Scientist: The target is the Fe2OG dioxygenase domain of the PKHD-type hydroxylase A9601_13531 from Prochlorococcus marinus.

Target sequence: LIHGIMFTKSQKNMGYGRHVDNPFMSSGRSDLSFTISLTPKDLYEGGELIIETINSENKFKLNAGEIIIYPSTYLHSVEKILSGERIVCVGWIES

Starting minibinder: QNSDFARYARRNLEGEPPVRIRLEDLLPPDISPADFQDFLADFGRRIMAGEELPDYEPARQIGDIRLYRLRQRDRPLEALYDDFRRWLRAR

Here is the predicted structure of the unmutated complex.
């Protein structure tokens, strides 16, 4: 079941601090999180998605159309946008 | 050195959170969001079933983190992303 789908825009000085996603949302249980980029990566600066694993931080800057899927229990953040706009679709999957 | 409280405080000090927008507000008026919504429903089903995504190819995997890249095709989903790119670049 895919749920909690939303589209967000971030521009200069917007970001998202380190967190895990809510495991129980009104729309469903969050087992996997996903992000689909709608913005070509050359149209903004900053705004990398950082996902922590046990041994490392992993940074991702998605090009338009790319998808990243990760366990909703993983700590993650989005670095502050320095210029341009980052537009994404995010959502969750109940397995 | 960094505590859970410092992390929570940092979250609140990292600037403003992203603004929610509607897909309809991102698209030219002649483009329907229904194709993207249909893709999302199918995407969720296929991921849960361990099936391939017909419009995507695996690009990277780091442990349980999976990246997919859009296939280069003349398909409705590719056309939607082309419209996004054109609209965003024209702004």
């Amino acid at each position: 079941l895919i749920h909690g789908i939303m589209f967000t825009k971030s521009q200069k000085n917007m970001g998202y601090g380190r967190h895990v996603d809510n495991p129980f949302m009104s729309s469903g249980r969050s087992d996997l999180s996903f992000t689909i980029s709608l913005t070509p990566k050359d149209l903004y600066e900053g705004g990398e998605l950082i996902i922590e694993t046990i041994n490392s931080e992993n940074k991702f800057k998605l090009n338009a159309g790319e998808i990243i899927i990760y366990p909703s229990t993983y700590l993650h953040s989005v670095e502050k946008i320095l210029s341009g706009e980052r537009i994404v679709c995010v959502g969750w999957i109940e397995s | 050195q960094n505590s859970d409280f410092a992390r929570y405080a940092r979250r609140n000090l990292e600037g403003e959170p992203p603004v929610r927008i509607r897909l309809e507000d991102l698209l030219p008026p002649d483009i329907s969001p229904a194709d993207f919504q249909d893709f999302l429903a199918d995407f969720g089903r296929r991921i849960m079933a361990g099936e391939e995504l017909p419009d995507y190819e695996p690009a990277r995997q780091i442990g349980d983190i999976r990246l997919y890249r859009l296939r280069q095709r003349d398909r409705p989903l590719e056309a939607l992303y082309d419209d996004f790119r054109r609209w965003l670049r024209a702004r």

All structures and changes in binding here are predictions, not measurements.

What does E14G/L26I/I47L do to the starting binder?

Colleague: Predicted binding is about the same, so the starting design remains the current lead. In the binder's loops, G14 loses the glutamate's contact with target G17, and I26 keeps target I87 but loses F7. In helix 2, L47 meets target I69 as isoleucine does, consistent with their similar size and hydrophobicity.

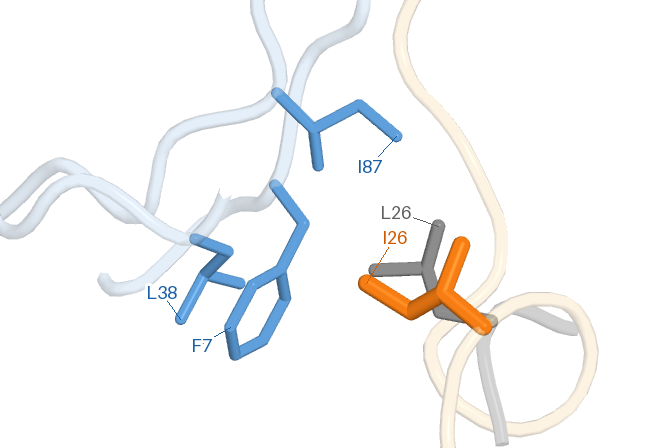
L26I near target F7, L38 and I87, with the old side chain gray, the new one orange and target residues blue. Only one of the repeated predictions is pictured each time, with dashes for its possible hydrogen bonds; the discussion ignores those that don't recur across predictions.

Scientist: What about M48A alone, in helix 2?

Colleague: It is probably a poorer predicted binder and is set aside. Methionine reaches target I93 and S95, whereas alanine reaches only I93. Some loop contacts also disappear while binder D4 gains hydrogen bonds, so the cause need not be local.

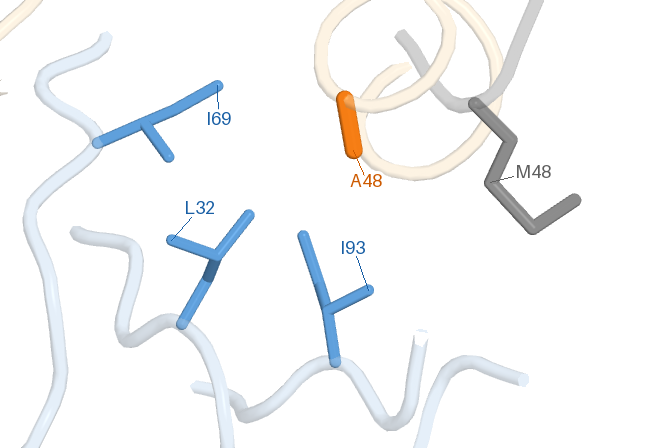
M48A near target L32, I69 and I93, with the old binder laid onto the new pose.

Scientist: How does G15T/I62Y/Y68L fare?

Colleague: The prediction is that it probably impairs binding, so the current lead stays. Binder T15 gains a hydrogen bond to the backbone of target G17. In the strands, Y62 keeps target F60 but loses N58, and L68 rests against target I67 instead of I69. The pose shifts and binder E16 loses its backbone bond to target N13, making blame hard to assign.

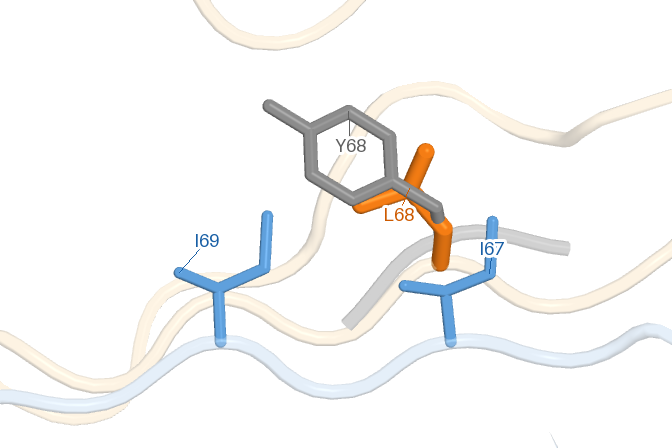
Y68L beside target I67 and I69.

Scientist: And R11I/V19Q/Y68F?

Colleague: This variant is predicted to destabilize the complex and is dropped. Binder Q19 keeps the loop's backbone bond to target K9 but loses valine's contact with M14. Binder I11 still meets target H19, and F68 still engages target I67 and I69. These modest differences do not clearly explain the result.

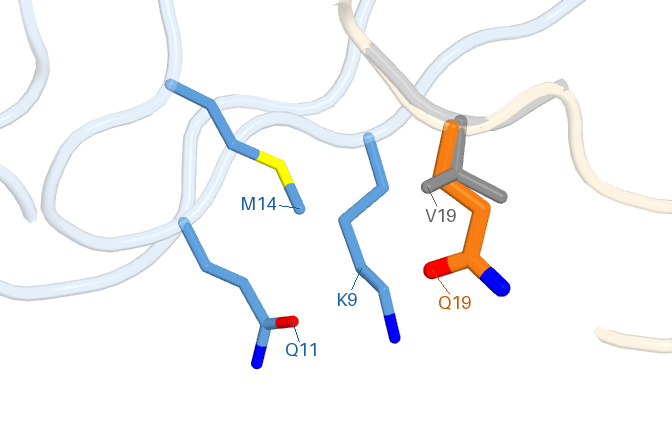
V19Q with target K9, Q11 and M14.

Scientist: What happens with E16L/F39Y/L67V?

Colleague: It is probably harmful to predicted binding and is not kept. Binder E16 makes backbone hydrogen bonds with target N13 and G15, while L16, in a shifted pose, only leans on target M14. Binder Y39 has no steady contact, and the original phenylalanine has little. On strand 2, V67 retains target I68 and adds F60, apparently without making up for the losses.

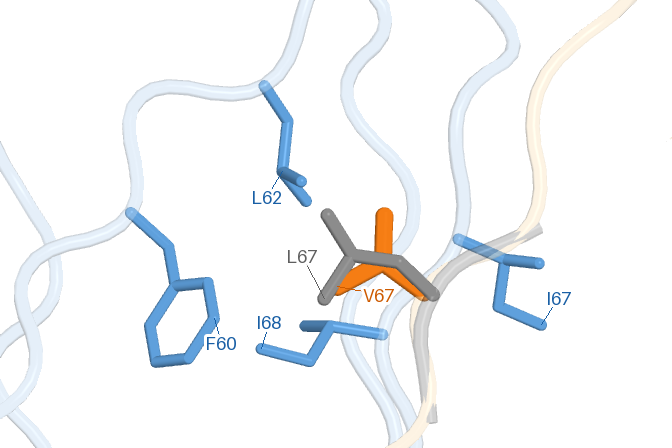
L67V among target F60, L62, I67 and I68.

Scientist: Where does L26F/I47M/L88M land?

Colleague: It is a poorer predicted binder, so the starting design still leads. Binder F26 trades target F7 for L38 while keeping I87, M47 adds target I67 to I69, and position 88 makes no steady contact either way. The contacts give no clear cause, though they show that reaching more hydrophobic surface is no guarantee.

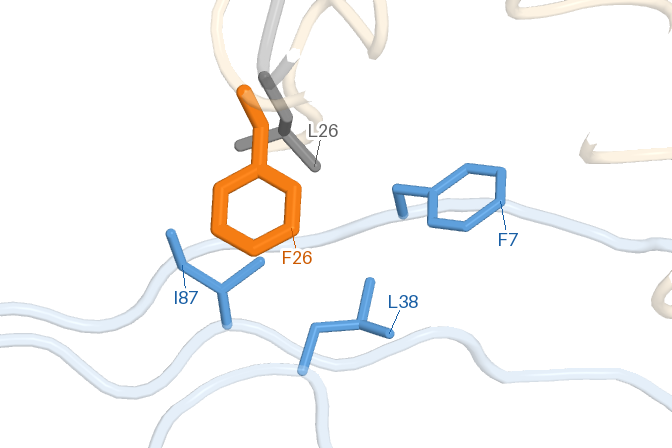
L26F near target F7, L38 and I87.

Scientist: What is the result for I62G/I65T/R73P?

Colleague: It is predicted to be severely damaging and is discarded. No reliable bound arrangement emerges. In the current lead, I62 lies against target N58 and F60, I65 nestles among target I51, F60, I68, Y70 and Y74, and R73 has no steady partner. Glycine removes a side chain and threonine brings a hydroxyl to that hydrophobic patch, which plausibly undermines the binder's strands. The proline could also disturb its fold.

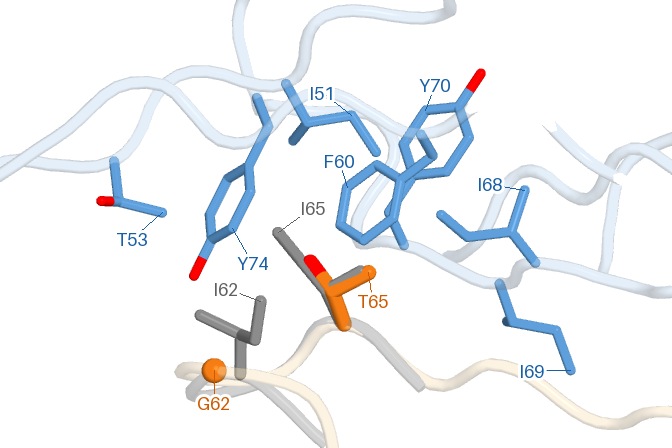
I65T and I62G with target residues including I51, F60, I68, Y70 and Y74.

Scientist: Back at position 48, what does M48Q do?

Colleague: It probably weakens predicted binding, so methionine stays. Glutamine keeps target I93, loses S95 and forms hydrogen bonds to the backbone of target L1 and E94. A polar group must shed water to make such bonds, which may be why they bring no net benefit.

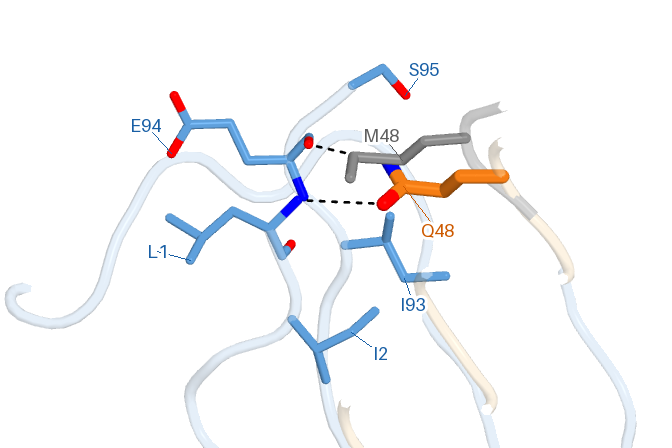
M48Q with target L1, I2, I93, E94 and S95.

Scientist: How about R11E/E14G/G44A?

Colleague: This is a better predicted binder and becomes the current lead. Binder positions 11 and 14 give up their close contacts with target H19 and G17. In helix 2, G44 only grazes target I2, whereas A44 sits against target F34. Alanine favors a helix and offers the ring a methyl group, while E11 might ease repulsion near target R18. Neither mutation is tested alone, so both explanations are inferences.

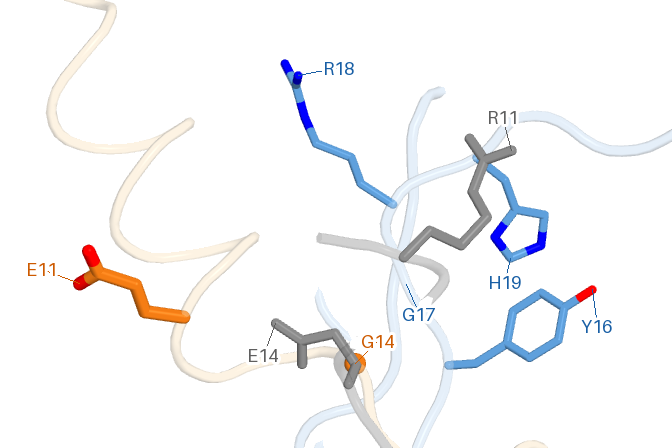
E14G and R11E beside target Y16, G17, R18 and H19.

Scientist: On that background, what does V19E/I47L/M48A give?

Colleague: It is predicted to be slightly advantageous, and all three are carried forward. Binder E19 keeps the backbone bond to target K9 but loses M14. Binder L47 now reaches target F34 and I67 as well as I69, while A48 keeps target I93 and loses L32 and I69. Since M48A alone is probably unfavorable in the starting design, its cost may be offset here or depend on its neighbors.

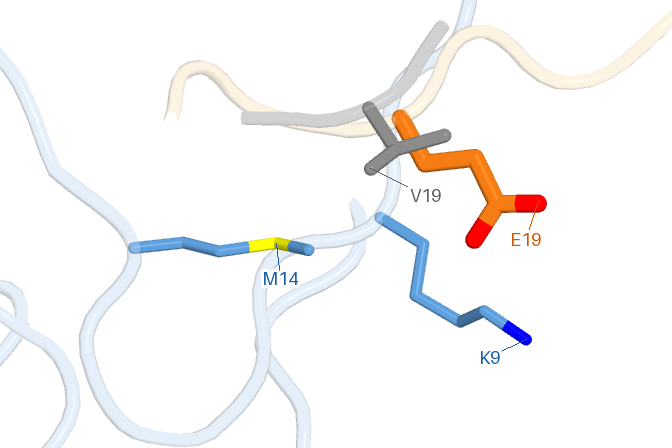
V19E next to target K9 and M14.

Scientist: And L13G/L77T?

Colleague: Predicted binding improves slightly, making this the current lead. Binder L13 touches target G17, whereas G13 merely brushes target K80. Position 77, in helix 3, stays at the fringe near target L38. Neither gains a firm contact, so the reason is unclear, though glycine may let the loop settle more easily.

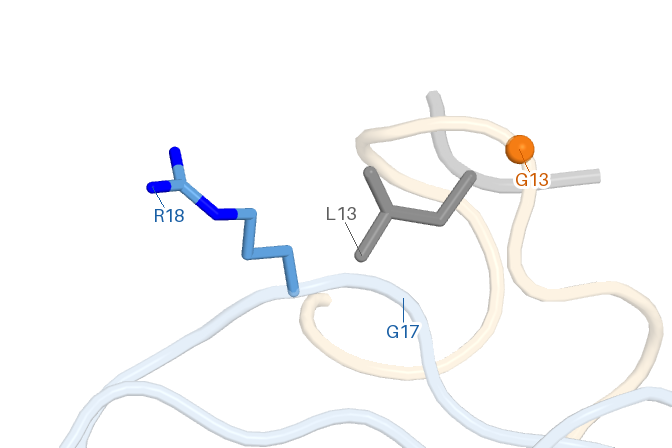
L13G near target G17 and R18.

Scientist: What comes of A9Y/P18T/I21S?

Colleague: It is predicted to destabilize the complex greatly and is rejected. Binder I21 lies along target F7, T8 and K9 with a backbone bond to F7, but S21 holds none of these. The pose shifts, and T18 bonds to target F7, leaving the proline's partners, target S10 and Y16. Binder Y9 reaches target M6, T8, Y16 and W92, far more than alanine does. Losing the hydrophobic anchor at 21 is a plausible cause, though it is not isolated.

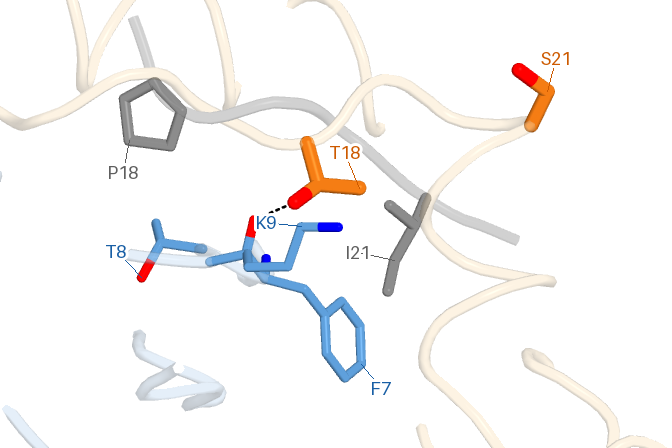
P18T and I21S along target F7, T8 and K9, with the old binder laid onto the new pose.

Scientist: How does Q1T/E16L/A48L compare?

Colleague: It is predicted to impair binding, so the current lead stands. Binder T1 loses glutamine's contact with target M25. This time L16 keeps the backbone bonds to target N13 and G15, and L48 reaches target I93 and S95 where alanine makes only glancing contact. Binder Q37 loses target I5 and F7, but the contacts point to no single culprit.

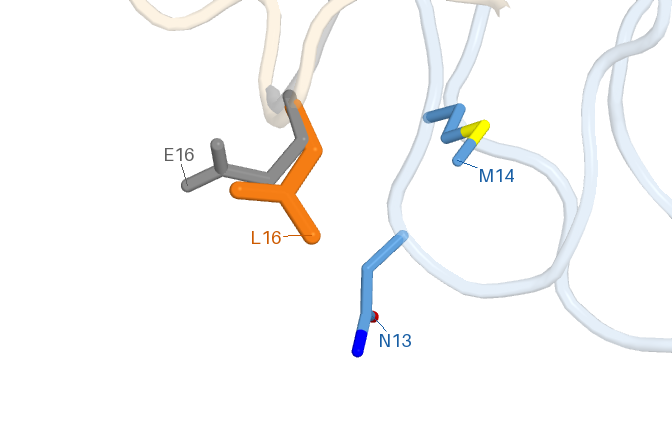
E16L beside target N13 and M14.

Scientist: What about E16G/I65V/L67T?

Colleague: The set is predicted to be tolerated, with no real gain, and is not adopted. Binder G16 keeps the backbone bond to target G15 but loses N13 and M14. Binder V65 retains all of isoleucine's partners, suggesting that a smaller branched hydrophobic residue suits that patch too. Binder T67 keeps target I68 and adds F60.

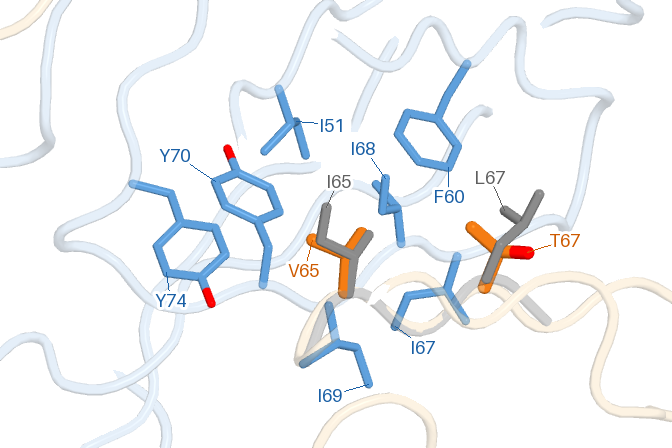
I65V and L67T with target residues including I51, F60, I68, Y70 and Y74.

Scientist: What does R69Y do?

Colleague: It is predicted to stabilize the complex slightly and is kept. In the loop after strand 2, arginine lies against target E66, and tyrosine preserves that contact while adding target L62. This mutation stands alone, so it earns the credit, plausibly because its ring covers the leucine's nonpolar surface.

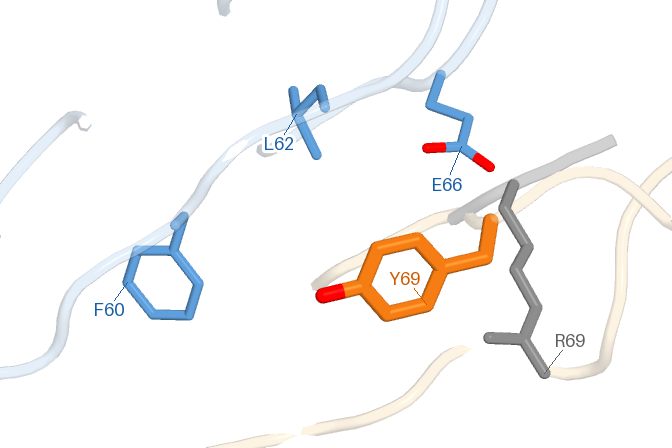
R69Y near target F60, L62 and E66.

Scientist: Which design is best overall?

Colleague: The one carrying R11E/L13G/E14G/V19E/G44A/I47L/M48A/R69Y/L77T. It is a far better predicted binder than the start, with a confidently modelled interface.

Its sequence: QNSDFARYARENGGGEPPERIRLEDLLPPDISPADFQDFLADFARRLAAGEELPDYEPARQIGDIRLYYLRQRDRPTEALYDDFRRWLRAR

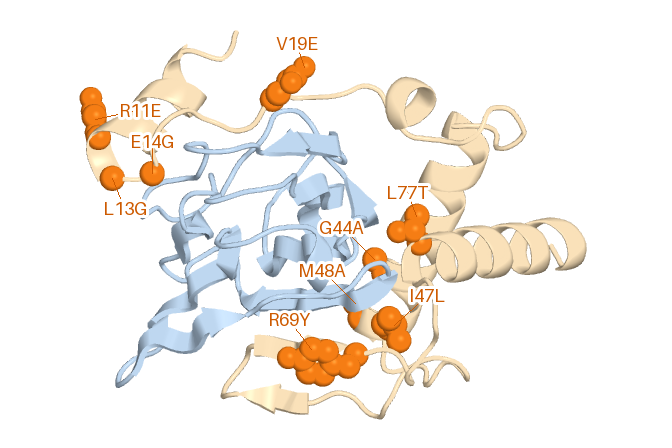
The whole final complex, with the target pale blue, the binder pale orange and side chains that differ from the start as orange spheres.

Scientist: So what does this target want from a binder?

Colleague: The predictions favor backbone pairing in two regions, each supported by hydrophobic side chains. In one, binder R66 and Y68 pair with target I69 and I67. Beside them, the favored residues are isoleucine at 62 against target F60, isoleucine or valine at 65 in the patch around target I68 and Y70, and tyrosine at 69 over target L62.

In the other, binder E19 and I21 pair with target K9 and F7, while G14 and E16 bond to the target's N13 to G15 loop. The best design keeps proline at 18 and a hydrophobic anchor at 21, with glycines at 13 and 14. Helix 2 adds nonpolar contacts, with L40 against target F7, I36 and C89, and a small alanine at 44 against target F34.

The predictions argue most strongly against combinations that put glycine or small polar residues at 62 and 65, or at 18 and 21. Both variants with leucine at 16 also fare poorly, though never with that mutation alone. Extra hydrogen bonds at 48 or added bulk at 26 bring no predicted gain in these variants, so preserving the backbone pairing and its hydrophobic anchors comes first.